A nanobody against a DUF6455 family protein

A tryptophan, with its broad indole ring, was the landmark of the site we will look at. It sat among the helices of a DUF6455 family protein from Sulfitobacter sediminilitoris, in a mixed surface of nonpolar and charged side chains.

Here was the target: MGPSMSEDWIRRFDERMALWRSMRSVTGAELAYGRHSKDVQEDIRKGIITCHECSATRACRLWLADAAQGTPPPFFCPNRERFIRLSEMASVH

And here was the starting nanobody: QVQLQESGGGLVQAGGSLRLSCAASGSDFFIIKTDWDRQAPGKQRELVATITSSGSTKYADSVKGRFTISRDNAKNTVYLQMNSLKPEDTAVYYCNALVIDLSGSRENYWGQGTQVTVSS

A model of the two together, with the target as the first chain:
């Protein structure tokens, strides 16, 4: 069995990934399931890490509760520019 | 569809050093935590060292000051530098990676293990 730091760390990680997925959905930044270039994969990886380390999660939950689909990402979000980039990629396809 | 390959194990005299490697391959994956575990015959598997995607590390008390975990992102490889080895470090060493896909779903992957034997 791994140590207890694994359980707490994993729980926190799962909570942050729920916010990551919700923000991608609301902002239109979901890319199709499948292969992506290495640059896109790296951009997504950085986005996931940024959400995992984010200190604005309370503001994020409140914003998500009221945001309509297609809403641009909020100014407090450290992934704001990334969600804009990803949503532009999704609309071209 | 992540594959982990450990290497670097072997036989070494007490006081010696080894560097273990855990190389990851596959497509559309991100490693966010890598652990080195070890299991000696007749003993429970124990965590030796952890490194996260943010660079945070943790070590078992029995190896602090002697072992160093590190990562080379360009090579998708995590290392365990083992110095001042003791006979009680003799074990099979496993790497374990917590991997996420592009959707953020997670899965653990294990390597096959590499034997480290420290003789007195």
């Amino acid at each position: 069995m791994g140590p207890s730091m694994s359980e707490d760390w994993i729980r926190r990680f799962d909570e942050r990934m729920a916010l990551w997925r919700s923000m991608r959905s609301v902002t239109g930044a979901e890319l199709a399931y499948g292969r992506h270039s290495k640059d896109v994969q790296e951009d997504i990886r950085k986005g996931i890490i940024t959400c995992h380390e984010c200190s604005a999660t309370r503001a994020c939950r409140l914003w998500l509760a009221d945001a309509a689909q297609g809403t641009p990402p909020p100014f407090f979000c450290p992934n704001r520019e990334r969600f804009i980039r990803l949503s532009e990629m999704a609309s071209v396809h | 569809q992540v594959q982990l390959q450990e290497s670097g194990g072997g036989l070494v005299q007490a006081g010696g050093s080894l560097r273990l490697s855990c190389a990851a391959s596959g497509s559309d994956f991100f490693i966010i935590k890598t652990d080195w575990d070890r299991q000696a015959p007749g003993k429970q598997r124990e965590l030796v060292a952890t490194i996260t995607s943010s660079g945070s590390t943790k070590y078992a008390d029995s190896v602090k000051g002697r072992f160093t975990i590190s990562r080379d992102n360009a090579k998708n490889t995590v290392y365990l530098q083992m110095n001042s080895l003791k006979p009680e470090d003799t074990a099979v060493y496993y790497c374990n990676a917590l991997v996420i896909d592009l959707s953020g779903s997670r899965e653990n992957y294990w390597g096959q293990g590499t034997q480290v034997t420290v003789s007195s």

Every structure and effect on binding here was a model's presumably reasonable guess, not a measurement. Numbering ran sequentially along each chain, without an antibody scheme. Each candidate was built on the best design so far, which I will call the baseline.

We begin with T52G/S54L/L102H. In the binder's CDR2, T52 rested on target W9 and S54 grazed target E53. In CDR3, L102 lay against target H36, Q41 and I44, its backbone hydrogen-bonded to R24. This form was predicted to grip less tightly than the baseline. It had no reliable pose, so I cannot say which substitution hurt.

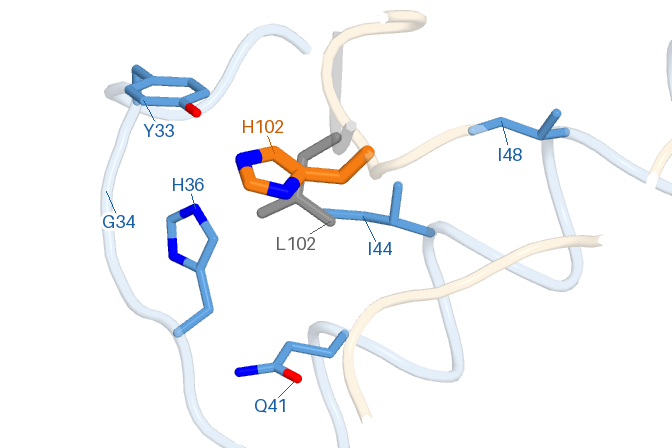
L102H near target H36, Q41 and I44, with the old side chain gray, the new orange and target residues blue. Throughout, dashed lines are the polar contacts of just the one model drawn; the text goes by what most predictions agree on, which may be fewer bonds.

Next came I32V/D35T, in CDR1, where I32 nestled against target W9 and F13 and D35 brushed target S6. In predicted binding, this was a step backward. No clear placement emerged. Valine may have underfilled the space beside those rings, though D35T could also have been responsible.

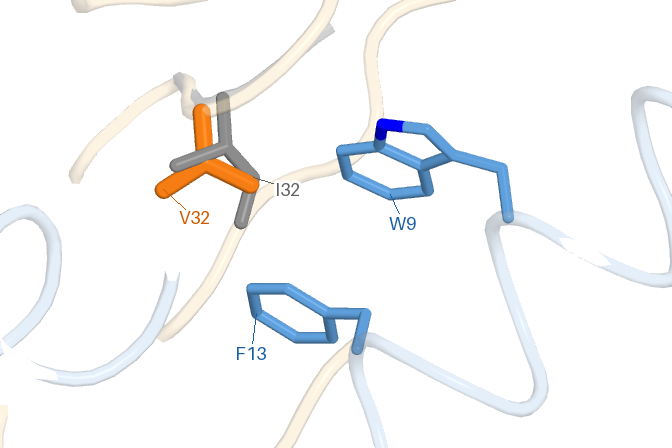
I32V beside target W9 and F13.

S53L/S54G replaced two CDR2 serines, one touching target I49, the other skimming E53. This binder roughly matched the baseline in the model and was set aside. Its leucine reached target W9 as well as I49, and the pose shifted. Binder N73 met target R45, but L98 left target W9 and S103 lost its backbone hydrogen bond to target R21, so gains and losses perhaps cancelled.

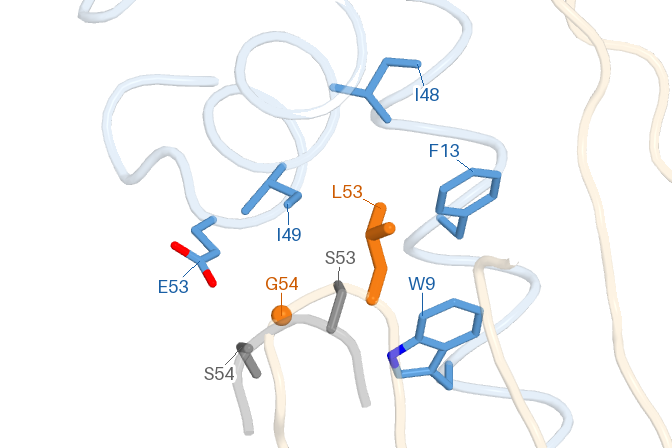
S53L/S54G with target W9, I49 and E53.

F30V/R106N changed two loops. Binder F30 leaned on target Q41 and R45, while R106 lay across target I10, F13 and D14, forming a salt bridge with the aspartate. The computed grip was looser, with no dependable pose. Neutral asparagine could not have kept that bridge, but the two effects were not separated.

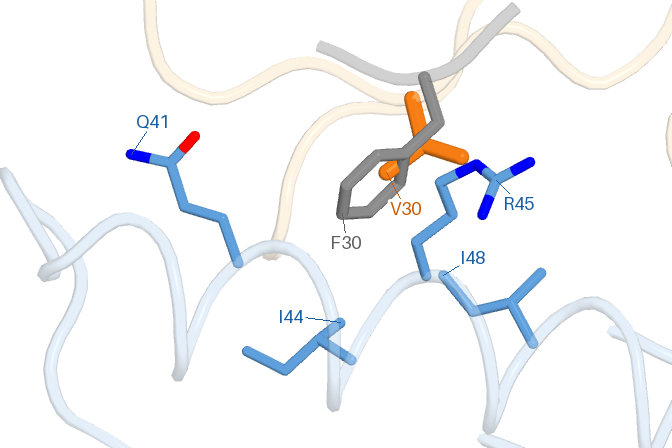
F30V near target Q41 and R45.

G104W replaced a CDR3 glycine whose backbone hydrogen-bonded to target R21. For modelled binding, it was a setback. The placement was uncertain, but the loop plausibly lacked room for an indole or needed glycine's backbone freedom.

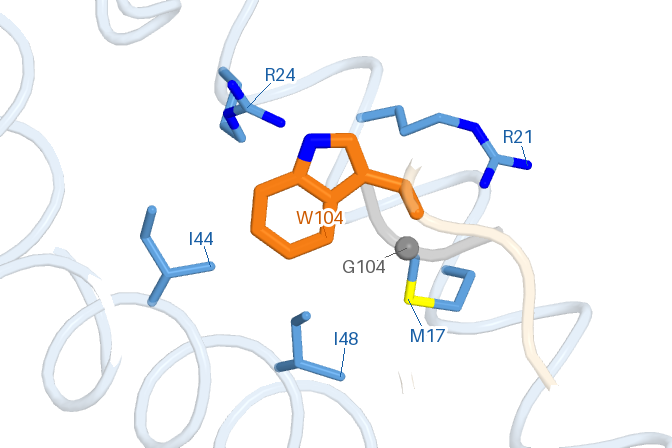
G104W with target M17, R21 and R24.

I32D put an acid where the binder's isoleucine met target W9 and F13. This candidate was predicted to underperform the baseline. No trustworthy contacts emerged, but stripping water from a carboxylate beside two aromatic rings was probably costly.

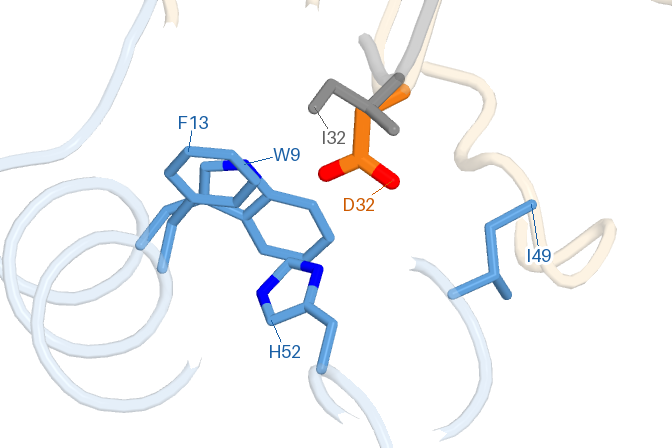
I32D beside target W9 and F13.

F30V then appeared alone, removing the binder ring that lay on target Q41 and R45. This form was expected to hold the target less tightly, and it had no settled pose. So valine here was enough to hurt, even with R106 intact.

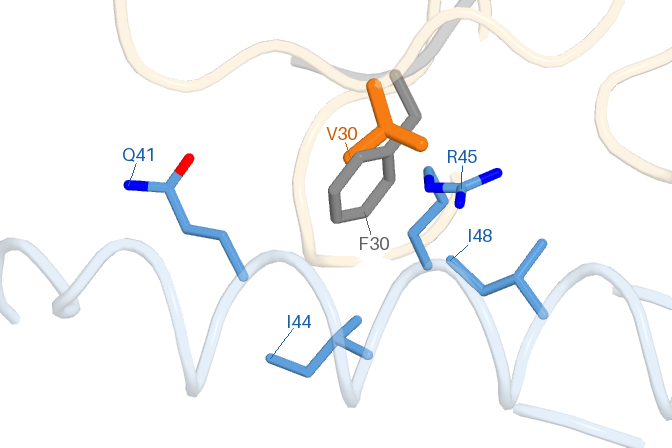
F30V among target Q41, I44, R45 and I48.

L98I swapped a CDR3 leucine, resting on target W9, for its isomer. In predicted binding it was neither a gain nor a loss, and leucine stayed. Isoleucine touched target I10 instead, apparently trading one nonpolar contact for a comparable one.

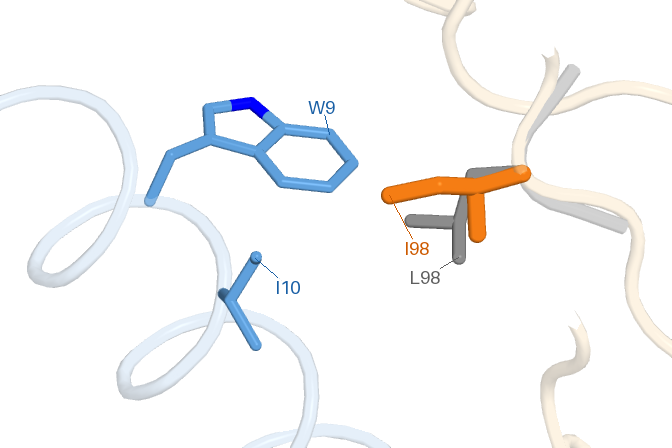
L98I with target W9 and I10.

In I32L/T50A/L98G, binder I32 and L98 had shared target W9, with I32 also on F13, while T50 had no consistent partner. The candidate fell short of the baseline in the model, and its position was unresolved. Reshaping one side chain and removing another may have loosened the fit around the tryptophan.

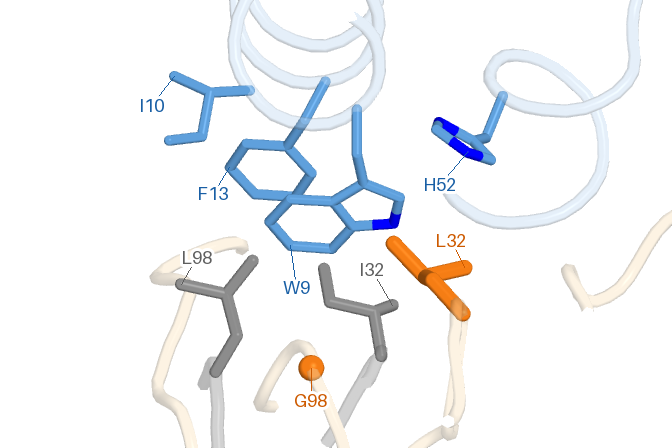
I32L/L98G around target W9, I10 and F13.

I32L/S54V/S103I altered that same isoleucine, along with the binder serine near target E53 and the one whose backbone bonded to target R21. The predicted grip was weaker, with no firm pose to inspect. Greasy groups beside charged residues were one possible cause, and I32L was another.

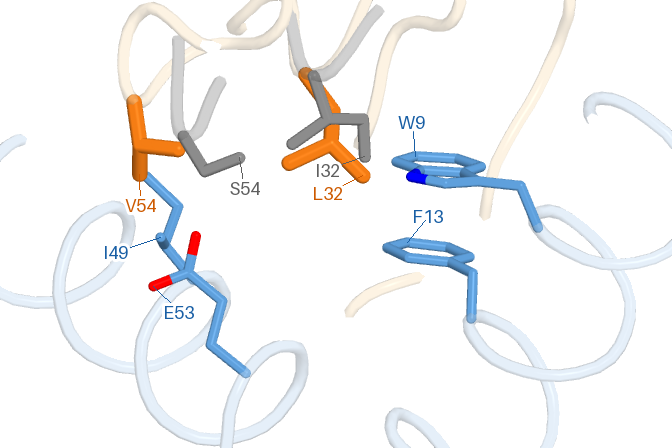
I32L/S54V with target W9, F13 and E53.

F30N offered a small amide in place of the binder ring on target Q41 and R45. Computed binding was about level, so the baseline stood. Asparagine kept the R45 contact in a shifted pose. The ring therefore seemed dispensable, and valine's trouble may have been its branching next to the backbone.

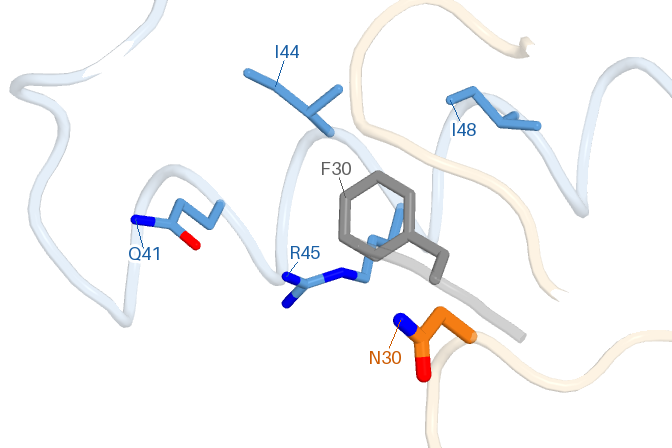
F30N near target Q41 and R45.

F30V/T50G/G104L changed that phenylalanine again, plus the binder's unengaged T50 and the glycine bonded to target R21. This binder was expected to underperform the baseline and could not be placed reliably. Because F30V had hurt alone, we learned little about the other two substitutions.

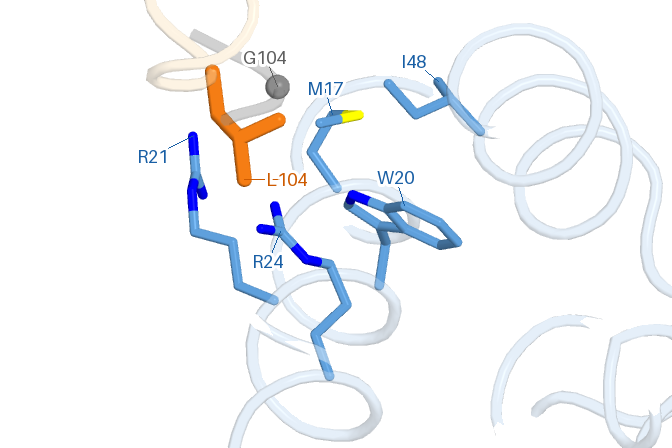
G104L with target W20, R21 and R24.

K33R exchanged one positive side chain for another where CDR1 lay on target W9. The K33R form was predicted to grip more tightly and became the baseline. Arginine stayed on W9, while binder F30 traded target Q41 for I49. A flat guanidinium group can sit well against an indole, which may explain the gain.

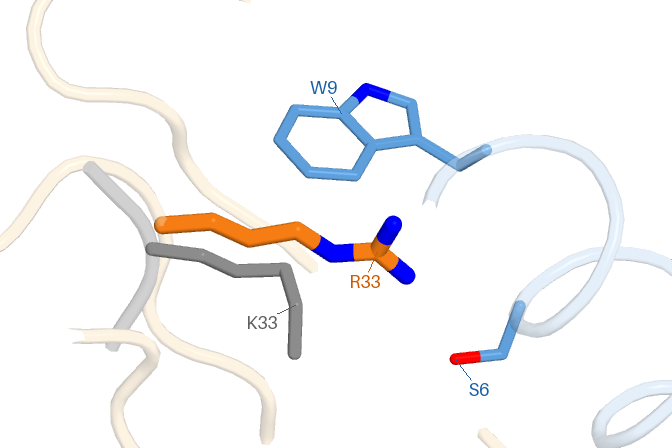
K33R beside target S6 and W9.

S54N/S103D was built on that design, in which binder S54 now hydrogen-bonded to target E53 and S103 only brushed target W20, R21 and R24. In modelled binding the pair was an improvement, and both were carried forward. N54 kept the hydrogen bond and added packing against E53. D103 settled against R21, bonded to it through its backbone, and formed a salt bridge with R24. An acid beside two arginines made chemical sense, although neither substitution was tested alone.

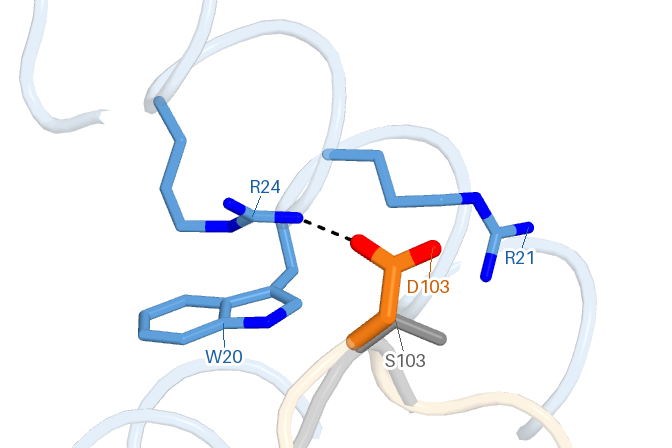
S103D with target W20, R21 and R24.

L98M/L102Y/S105W reworked CDR3. L98 touched target W9, and S105 grazed target R21. L102 lay on target Q41 and I44, its backbone now bonded to W20. This candidate was predicted to outbind the baseline and replaced it. Methionine spanned W9 and I10, where leucine and isoleucine had each reached only one. Tyrosine kept the old contacts and added a backbone bond to target R24, tryptophan lay against R21, and binder F29 gained a backbone bond to target R45. Fuller packing probably helped, but I cannot divide the credit.

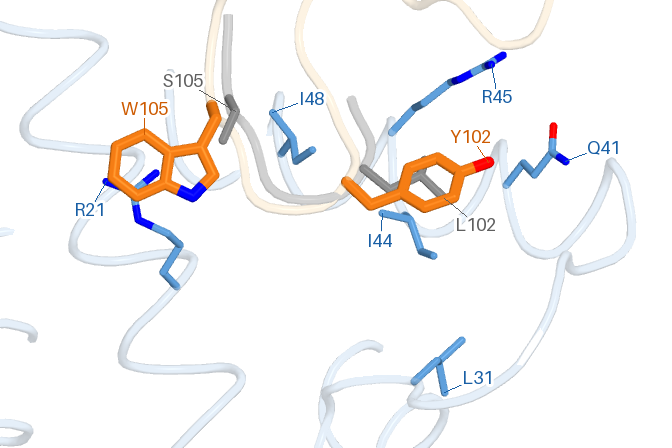
L102Y/S105W with target R21, Q41 and I44.

I32M/N54E/K58W changed the binder residues on target W9 and F13, on E53, and on M5, respectively. This form was computed to grip about as tightly and was not kept. M32 touched target F13 and I49. E54 also met I49 but brought its negative charge close to E53. W58 rested on target M1 and G2, hydrogen-bonding to the M1 backbone, while binder F29 lost its bond to R45. New contacts perhaps offset the repulsion and the losses.

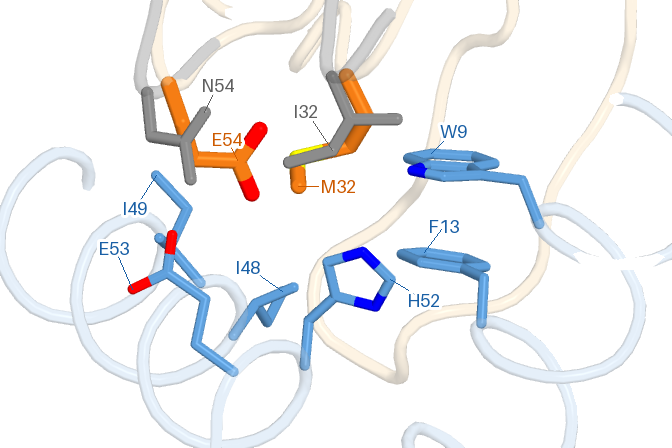
I32M/N54E with target F13, I49 and E53.

The best design overall thus carried K33R/S54N/L98M/L102Y/S103D/S105W. It was predicted to bind far better than the start, with a confidently modelled interface.

Its sequence was: QVQLQESGGGLVQAGGSLRLSCAASGSDFFIIRTDWDRQAPGKQRELVATITSNGSTKYADSVKGRFTISRDNAKNTVYLQMNSLKPEDTAVYYCNAMVIDYDGWRENYWGQGTQVTVSS

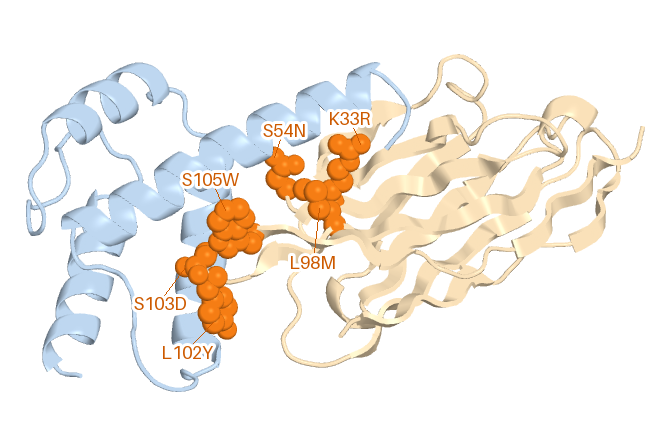
The final complex, with the target pale blue, the binder pale orange and side chains changed from the start as orange spheres.

So what did this target want? The predictions favored covering its W9, I10, F13 and I48 with nonpolar side chains, here binder I32, M98 and I100, with T52 also on the tryptophan. They preferred arginine to lysine at binder position 33, the only gain traced to a single substitution. In the final model, that arginine lay on target W9 and hydrogen-bonded to S6.

Around that core, they favored complementary partners: binder D103 by target R21 and R24, binder R106 by target D14, and a neutral hydrogen-bond donor, N54, by target E53. The aromatics Y102 and W105 lay on the target's Q41 and I44 and on its R21, respectively. All of these choices were supported only in combination.

The predictions argued against an acid at binder position 32, valine at 30 and tryptophan at 104. Keeping isoleucine, phenylalanine and glycine there looked safest.